# Fitting a nanobody to a mimivirus ribonuclease H

A tryptophan on a helix offers a binder both a broad ring to lean on and an NH group to hydrogen-bond with. One marks this site on the RNase H type-1 domain of a probable ribonuclease H from Acanthamoeba polyphaga mimivirus.

Target sequence: LQDISLEFDKGCCTNQRTELYAILYAIQYIDDNFDLNKCKVMIKTDSTYSVNSITKWAEGHSRNDWCKRTGEPIANREFIQEIYEYYQNFNIDFEWVEAHTGQTDSESIANAQADFLANSAAK

Starting nanobody (VHH): EVQLVESGGRLVRTGGSLRLSCAASGLTDGDYVDSWFRQAPGKEREVVADIMSDDGFTWHADFVKGRFTISRDNAKNTVYLQMNSLKPEDTAVYYCARLDFDDHHGEYHWGQGTQVTVSS

Every structure here is computed, and every verdict on binding is a prediction rather than a measurement. Numbering is sequential along each chain, not an antibody scheme, and residues belong to the binder unless assigned to the target.

At the start, V33 in CDR1, D50, M52, F57 and W59 in CDR2, and F101 in CDR3 surround target W57. D54 and D55 meet the loop carrying target K68 and R69, while L99 and Y108 rest on target T48. Each mutant is made from the best design so far, called the parent sequence, and compared with it.

## The helical face and its flanking loops

The first mutant is F101I/G106N, in CDR3. F101 lies against target Y49 and W57, and G106 grazes target Q16. Set against the parent sequence, the mutant is predicted to match it and is not kept. I101 retains target Y49, loses target W57 and hydrogen-bonds through its backbone to target Q16. N106 bonds to target Q16 and S47 and the backbone of target D46 and Y49. The polar gains may offset the lost aromatic packing.

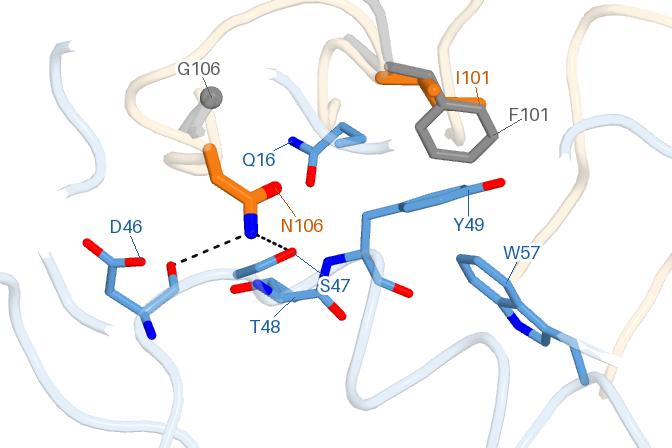
F101I/G106N beside target Q16, S47, Y49 and W57, with old side chains gray, new ones orange and target residues blue. These views use one predicted model apiece and draw its polar contacts as dashes; the text follows the consensus of the predictions, so the two can differ.

D50E/F57I alters CDR2. D50 forms a salt bridge with target K56 and a hydrogen bond with target W57, while F57 covers target W57, G60 and H61. In this binder, the pair is predicted to reduce binding sharply. No reliable placement emerges, so new contacts are unknown. Glutamate may overshoot despite keeping the charge, or isoleucine may cover the helix poorly.

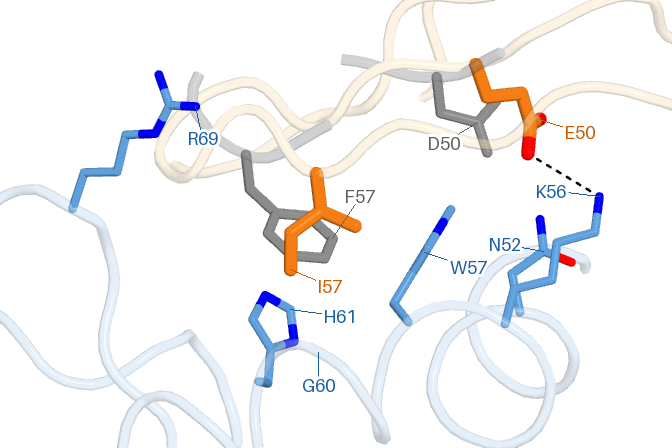
D50E/F57I with target K56, W57, G60 and H61.

D54Q/H105S replaces the aspartate that pairs with target K68 and the histidine that touches target K10. Per the model, it probably impairs recognition severely, and the docking becomes uncertain. Neutral glutamine cannot form a salt bridge, a plausible cost, although the shorter serine could also matter.

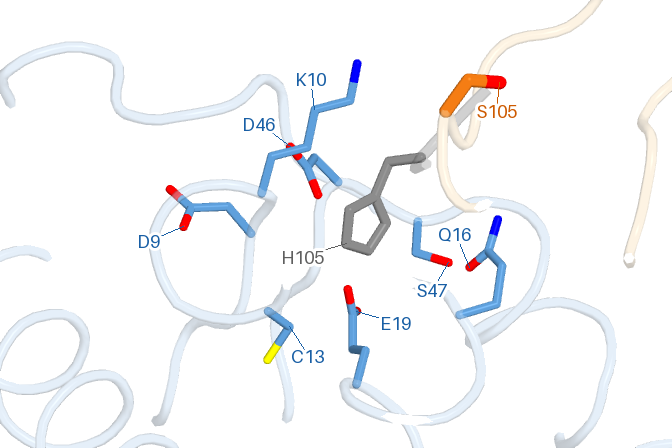
H105S with target K10, Q16, E19 and D46.

D100P/G106N changes two CDR3 residues that only brush target Q16. The mutant is predicted to outperform the parent sequence and takes its place. The contacts do not explain why: P100 has no lasting partner, N106 merely skims target Q16, D46 and T48, and D50 loses its packing against target W57. Proline restricts backbone motion and might preshape the loop, but neither mutation is tested alone.

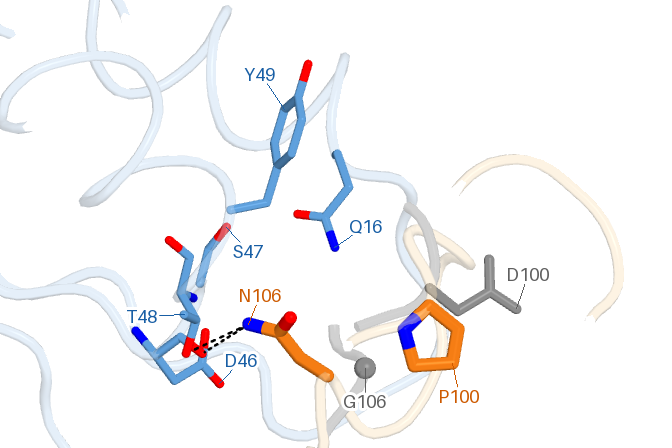
D100P/G106N with target Q16, D46 and T48.

V33Y/W59Y swaps two neighbors of target W57, of which W59 also touches target K56. In this binder, the tyrosines are expected to weaken binding greatly. The model finds no dependable arrangement. Tyrosine may be too bulky for the valine's place, or too small to replace tryptophan.

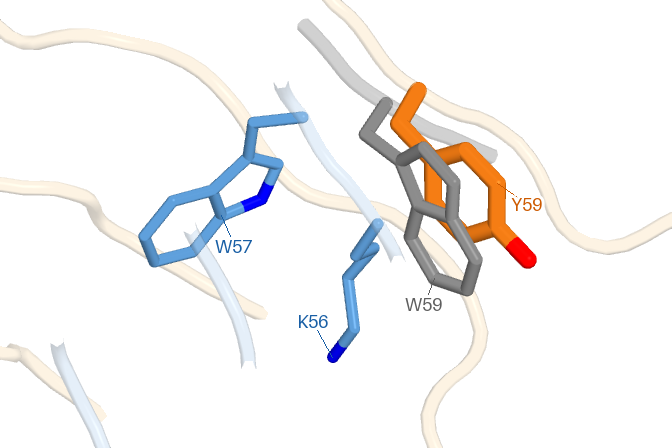
W59Y with target K56 and W57.

Next comes D55K/N106L. D55 rests against target K68 and bonds to the backbone of target R69, while N106 lightly touches target Q16, D46 and T48. Per the model, recognition probably suffers badly, with no trustworthy geometry to inspect. Lysine beside a positively charged loop suggests repulsion, and leucine may suit its polar surroundings poorly.

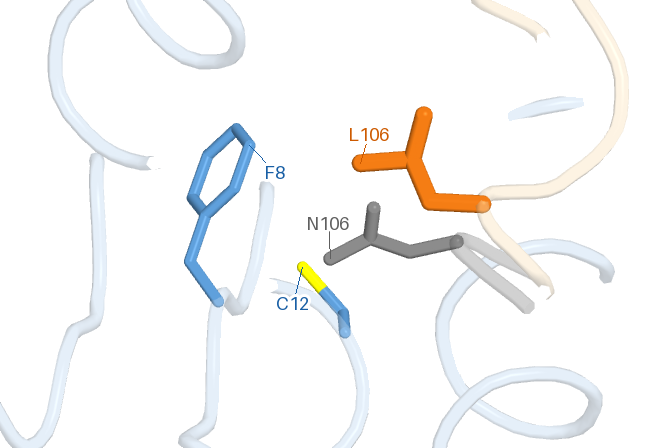
N106L with target F8 and C12, the old binder superimposed on the new pose.

D103S/N106R changes that same lightly engaged asparagine along with D103, which sits against target T14 and N15. Its predicted standing is level with the parent sequence, which stays. S103 keeps both neighbors and bonds to the backbone of target T14, while R106 forms salt bridges with target E19 and D46. Such bridges may only just repay the cost of stripping water from the charges.

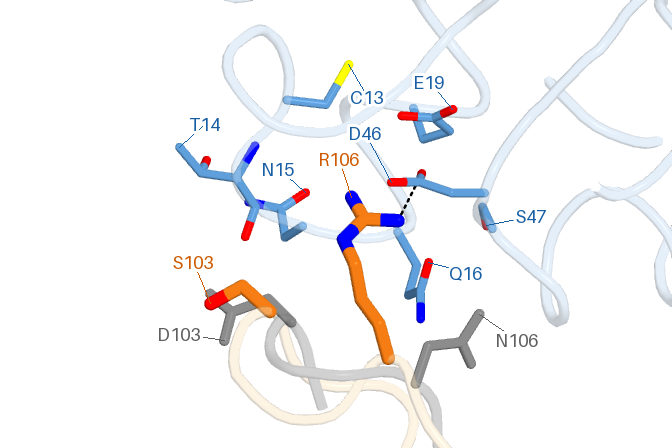
D103S/N106R with target T14, N15, E19 and D46.

## Around the target's tryptophan and tyrosine

D50F/F57W removes the carboxylate that engages target K56 and W57 and enlarges the ring over target W57, G60 and H61. In this binder, the combination cuts predicted binding steeply, and the complex cannot be placed with confidence. Phenylalanine can supply neither of the aspartate's polar interactions, and either larger side chain may crowd the helix.

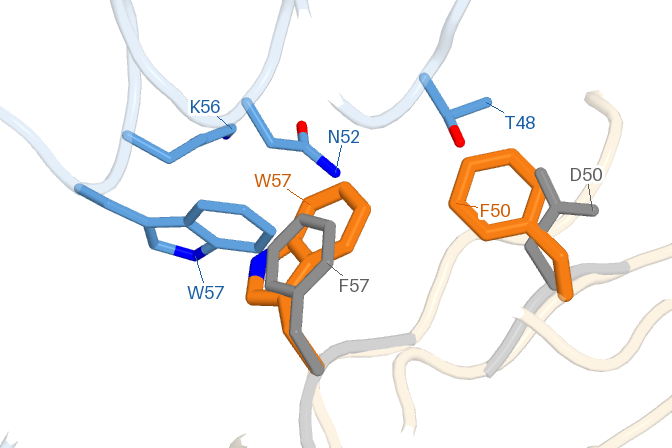
D50F/F57W with target N52, K56 and W57, the old binder superimposed on the new pose.

In M52I/D102H, the outgoing methionine touches target W57 and the aspartate grazes target Q16. Per the model, recognition probably remains intact, and the parent sequence stays. I52 still meets target W57, suggesting that another hydrophobic side chain can serve here. Elsewhere, H104 gains a bond to the backbone of target T14 as D55 loses its bond to target R69.

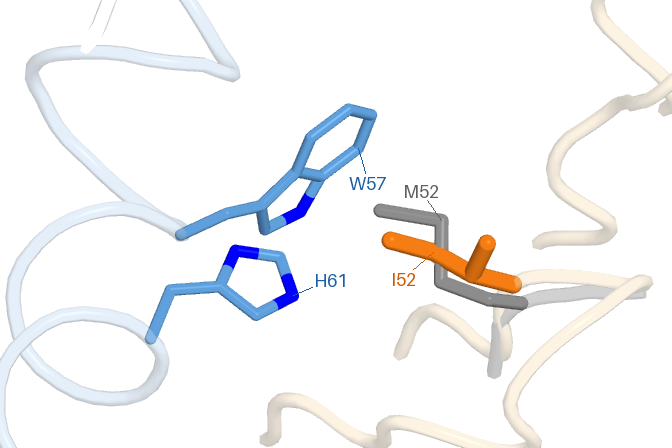
M52I with target W57 and H61.

F101I/D103S replaces the ring on target Y49 and W57 and the aspartate on target T14 and N15. The mutant is predicted to fall slightly short of the parent sequence. I101 holds only target Y49, S103 scarcely reaches its loop, and D54 and D55 lose their polar links to target K68 and R69. New contacts from M52 and D55 to target H61 may soften those losses.

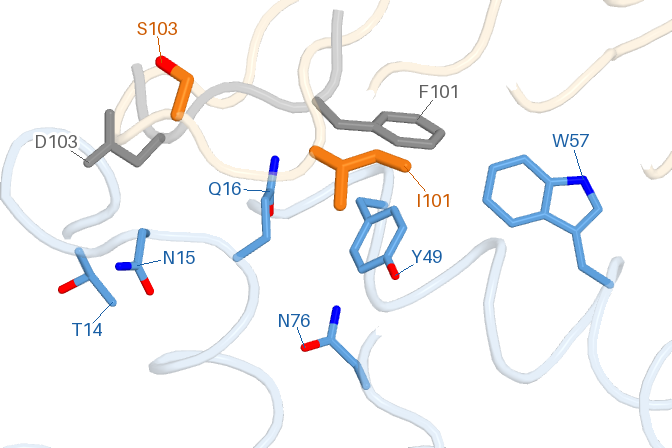
F101I/D103S with target T14, N15, Y49 and W57.

F101A/Y108L removes that same ring together with the tyrosine lying on target T48. In this binder, the result is a large drop in predicted binding. A101 offers only a backbone hydrogen bond to target Q16, and L108 has no steady partner. Lost packing over target T48, Y49 and W57 is the likely cause, though each mutation's share is unknown.

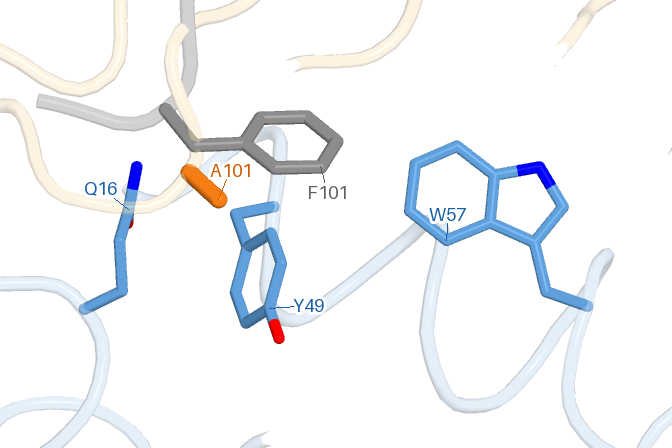
F101A with target Q16, Y49 and W57.

D50Y/F57Q returns to the aspartate bonded to target K56 and W57 and the ring spanning target W57, G60 and H61. Per the model, it probably damages recognition heavily, leaving no convincing pose. Every pair tried at positions 50 and 57 fares poorly, which suggests that at least one of the original side chains is hard to replace.

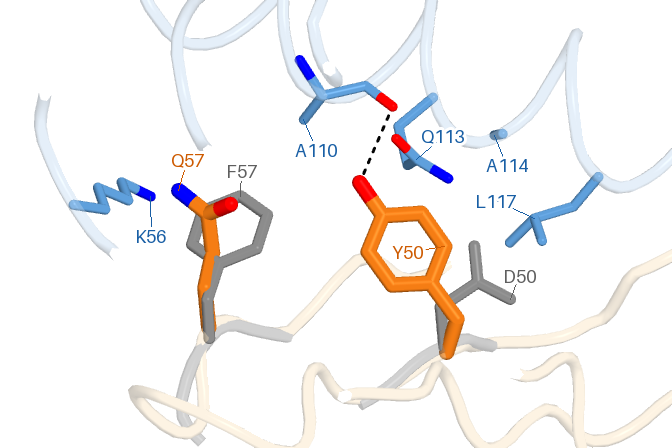
D50Y/F57Q with target K56, Q113 and L117, the old binder superimposed on the new pose.

V33Y/D55Q enlarges the valine against target W57 and neutralizes the aspartate beside target K68 and R69. Its computed standing is far below the parent sequence. Y33 touches target W57 and bonds to target N52, and Q55 bonds to target C67 and R69. However, the D50 hydrogen bond and F101 packing to target W57 disappear, as does the D54 salt bridge. The new contacts seem to come at the expense of more useful ones.

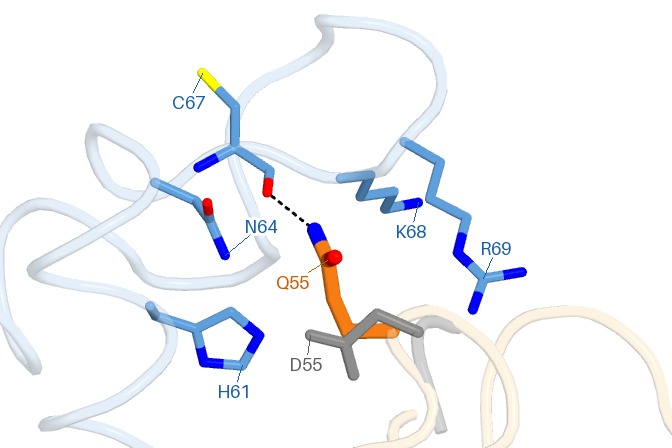
D55Q with target C67, K68 and R69, the old binder superimposed on the new pose.

L99Y/F101W adds bulk where leucine meets target T48 and phenylalanine meets target Y49 and W57. In this binder, the larger rings are predicted to reduce binding drastically. With no settled pose, crowding at one or both positions is only a reasonable guess.

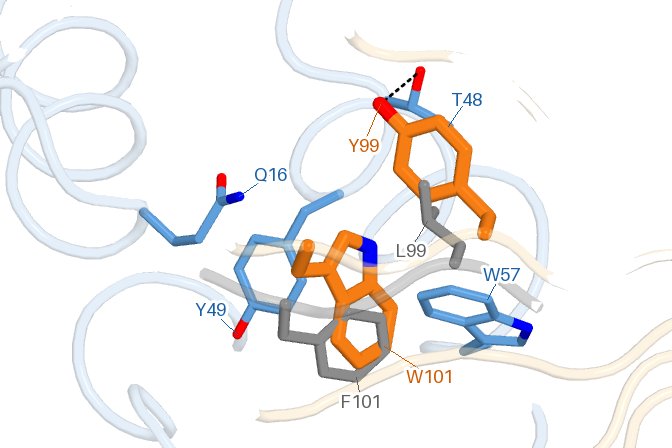
L99Y/F101W with target T48, Y49 and W57.

F57H/L99N puts polar groups in place of the ring on target W57, G60 and H61 and the leucine on target T48. Per the model, recognition is probably much poorer, and the docking is unreliable. These positions may need nonpolar surface, since burying a polar group without a partner is costly.

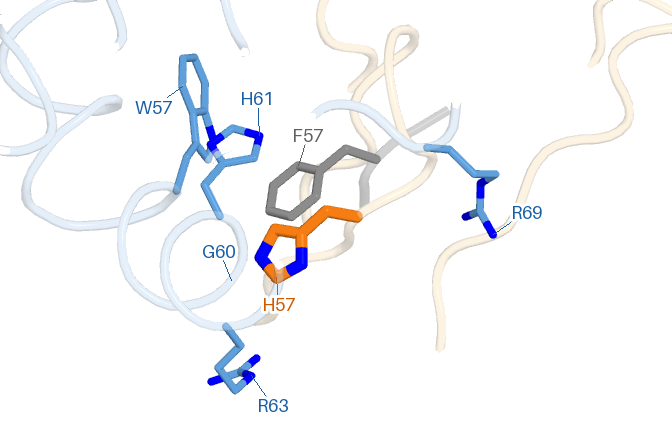
F57H with target W57, G60 and H61.

M52F/F101I changes two residues touching target W57, with F101 also on target Y49. The mutant is predicted to outperform the parent sequence, and both mutations carry forward. F52 spans target W57 and H61, I101 keeps target Y49, and D50 regains its packing against target W57. Earlier mutants containing F101I show no gain, which hints at F52 or the combination: a ring in CDR2 may take over coverage that CDR3 gives up.

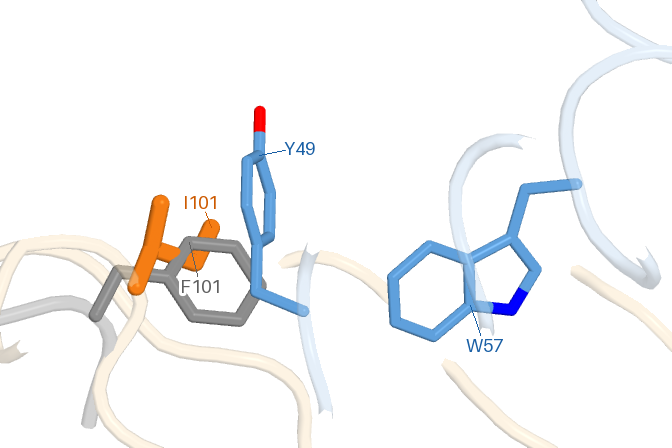
F101I with target Y49 and W57.

## The polar edge facing CDR3

H104Y/N106G introduces a tyrosine and restores the original glycine. In the current parent sequence, H104 lies on target T14 and N15 and bonds to the former's backbone, while N106 bonds to target Q16 and, through its own backbone, target T48. In this binder, the pair boosts predicted binding and gives the new parent sequence. Yet Y104 makes just a backbone hydrogen bond to target Q16, which G106 only grazes. These sparser contacts do not explain the gain; a less strained loop is one possibility.

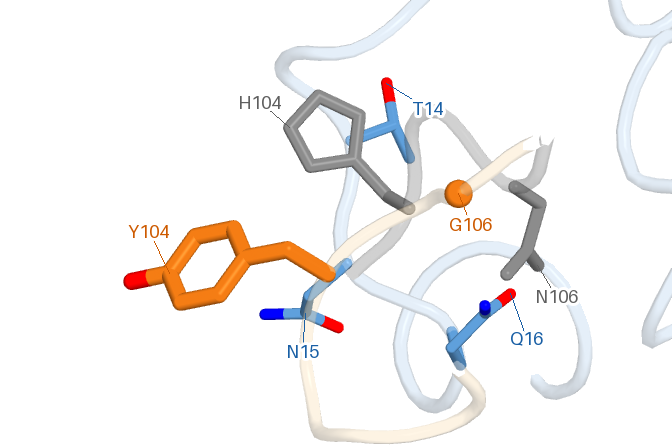
H104Y/N106G with target T14, N15 and Q16, the old binder superimposed on the new pose.

Y104H/H105R changes the tyrosine bonded to target Q16 and its neighbor, which now rests on target C12 and S47 and bonds to the backbone of target T14. Per the model, recognition is probably about the same, so neither mutation is kept. H104 preserves the backbone bond. R105 forms salt bridges with target E19 and D46, while Y108 loses a hydrogen bond to target N52. Again, reaching this acidic pair brings no clear gain, perhaps because water already satisfies it.

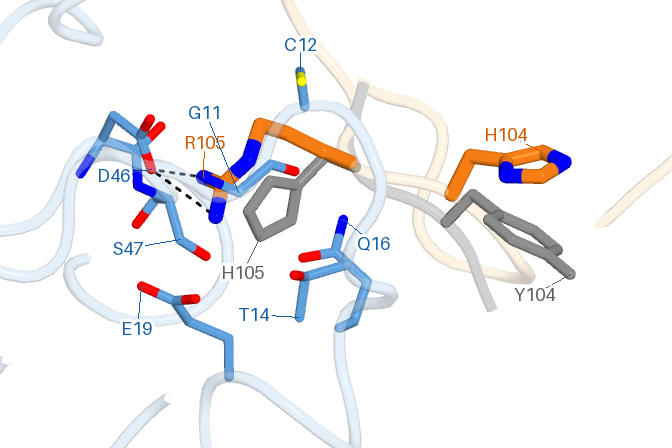
Y104H/H105R with target C12, T14, Q16, E19 and D46.

G30S/E107Y alters a CDR1 glycine with no regular target partner and a glutamate that skims target D46 and T48. The mutant is predicted to match the parent sequence, which is retained. S30 remains unengaged and Y107 only brushes target D46, W96 and A99, although H105 adds contacts with target G11 and S47. Both mutated positions appear peripheral.

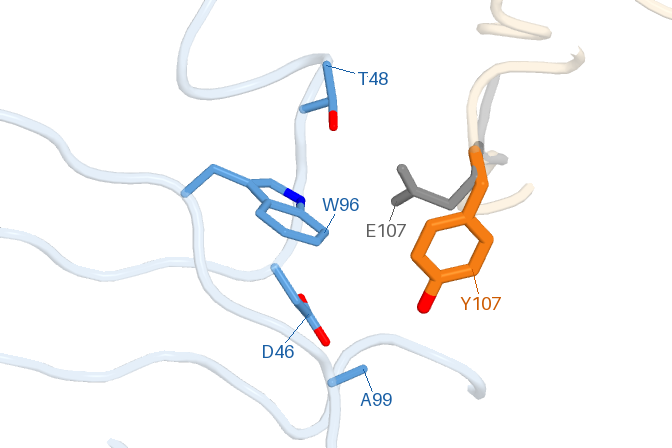
E107Y with target D46, T48, W96 and A99.

## The interface as a whole

The best design comes from the H104Y/N106G mutant and differs from the start by M52F/D100P/F101I/H104Y, with position 106 back to glycine. It is predicted to bind far better than the starting nanobody, and its interface is modeled with confidence.

Final sequence: EVQLVESGGRLVRTGGSLRLSCAASGLTDGDYVDSWFRQAPGKEREVVADIFSDDGFTWHADFVKGRFTISRDNAKNTVYLQMNSLKPEDTAVYYCARLPIDDYHGEYHWGQGTQVTVSS

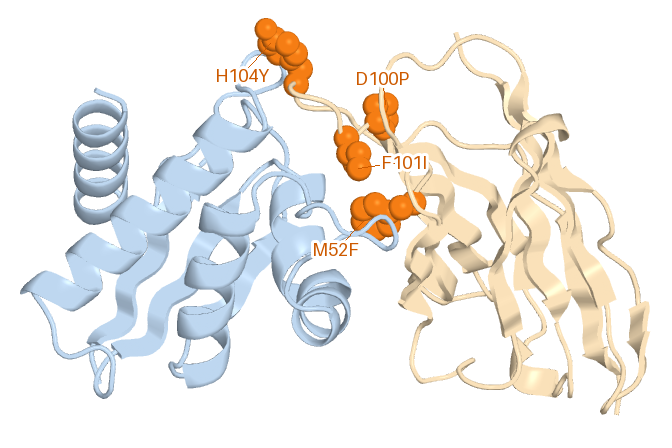
The final complex, with the target pale blue, the binder pale orange and the side chains of M52F/D100P/F101I/H104Y as orange spheres.

The predictions favor a fitted, mostly hydrophobic collar around target W57: a small V33 and aromatic F52, F57 and W59, with both phenylalanines extending to target H61. They also favor aspartates at 50, 54 and 55, facing the positive charges of target K56, K68 and R69. In CDR3, they favor L99 and Y108 over target T48, a medium-sized hydrophobe at 101 against target Y49, and a loop containing P100, Y104 and G106, with histidine or arginine at 105.

Because the mutations come in pairs, preferences at single positions remain inferences. On that footing, the predictions argue against removing or reversing the CDR2 charges, placing larger rings at 33, 99 or 101, making 57 and 99 polar, or trimming 101 and 108 together. Extra salt bridges to target E19 and D46 bring no clear predicted benefit, so the fit around the target's tryptophan comes first.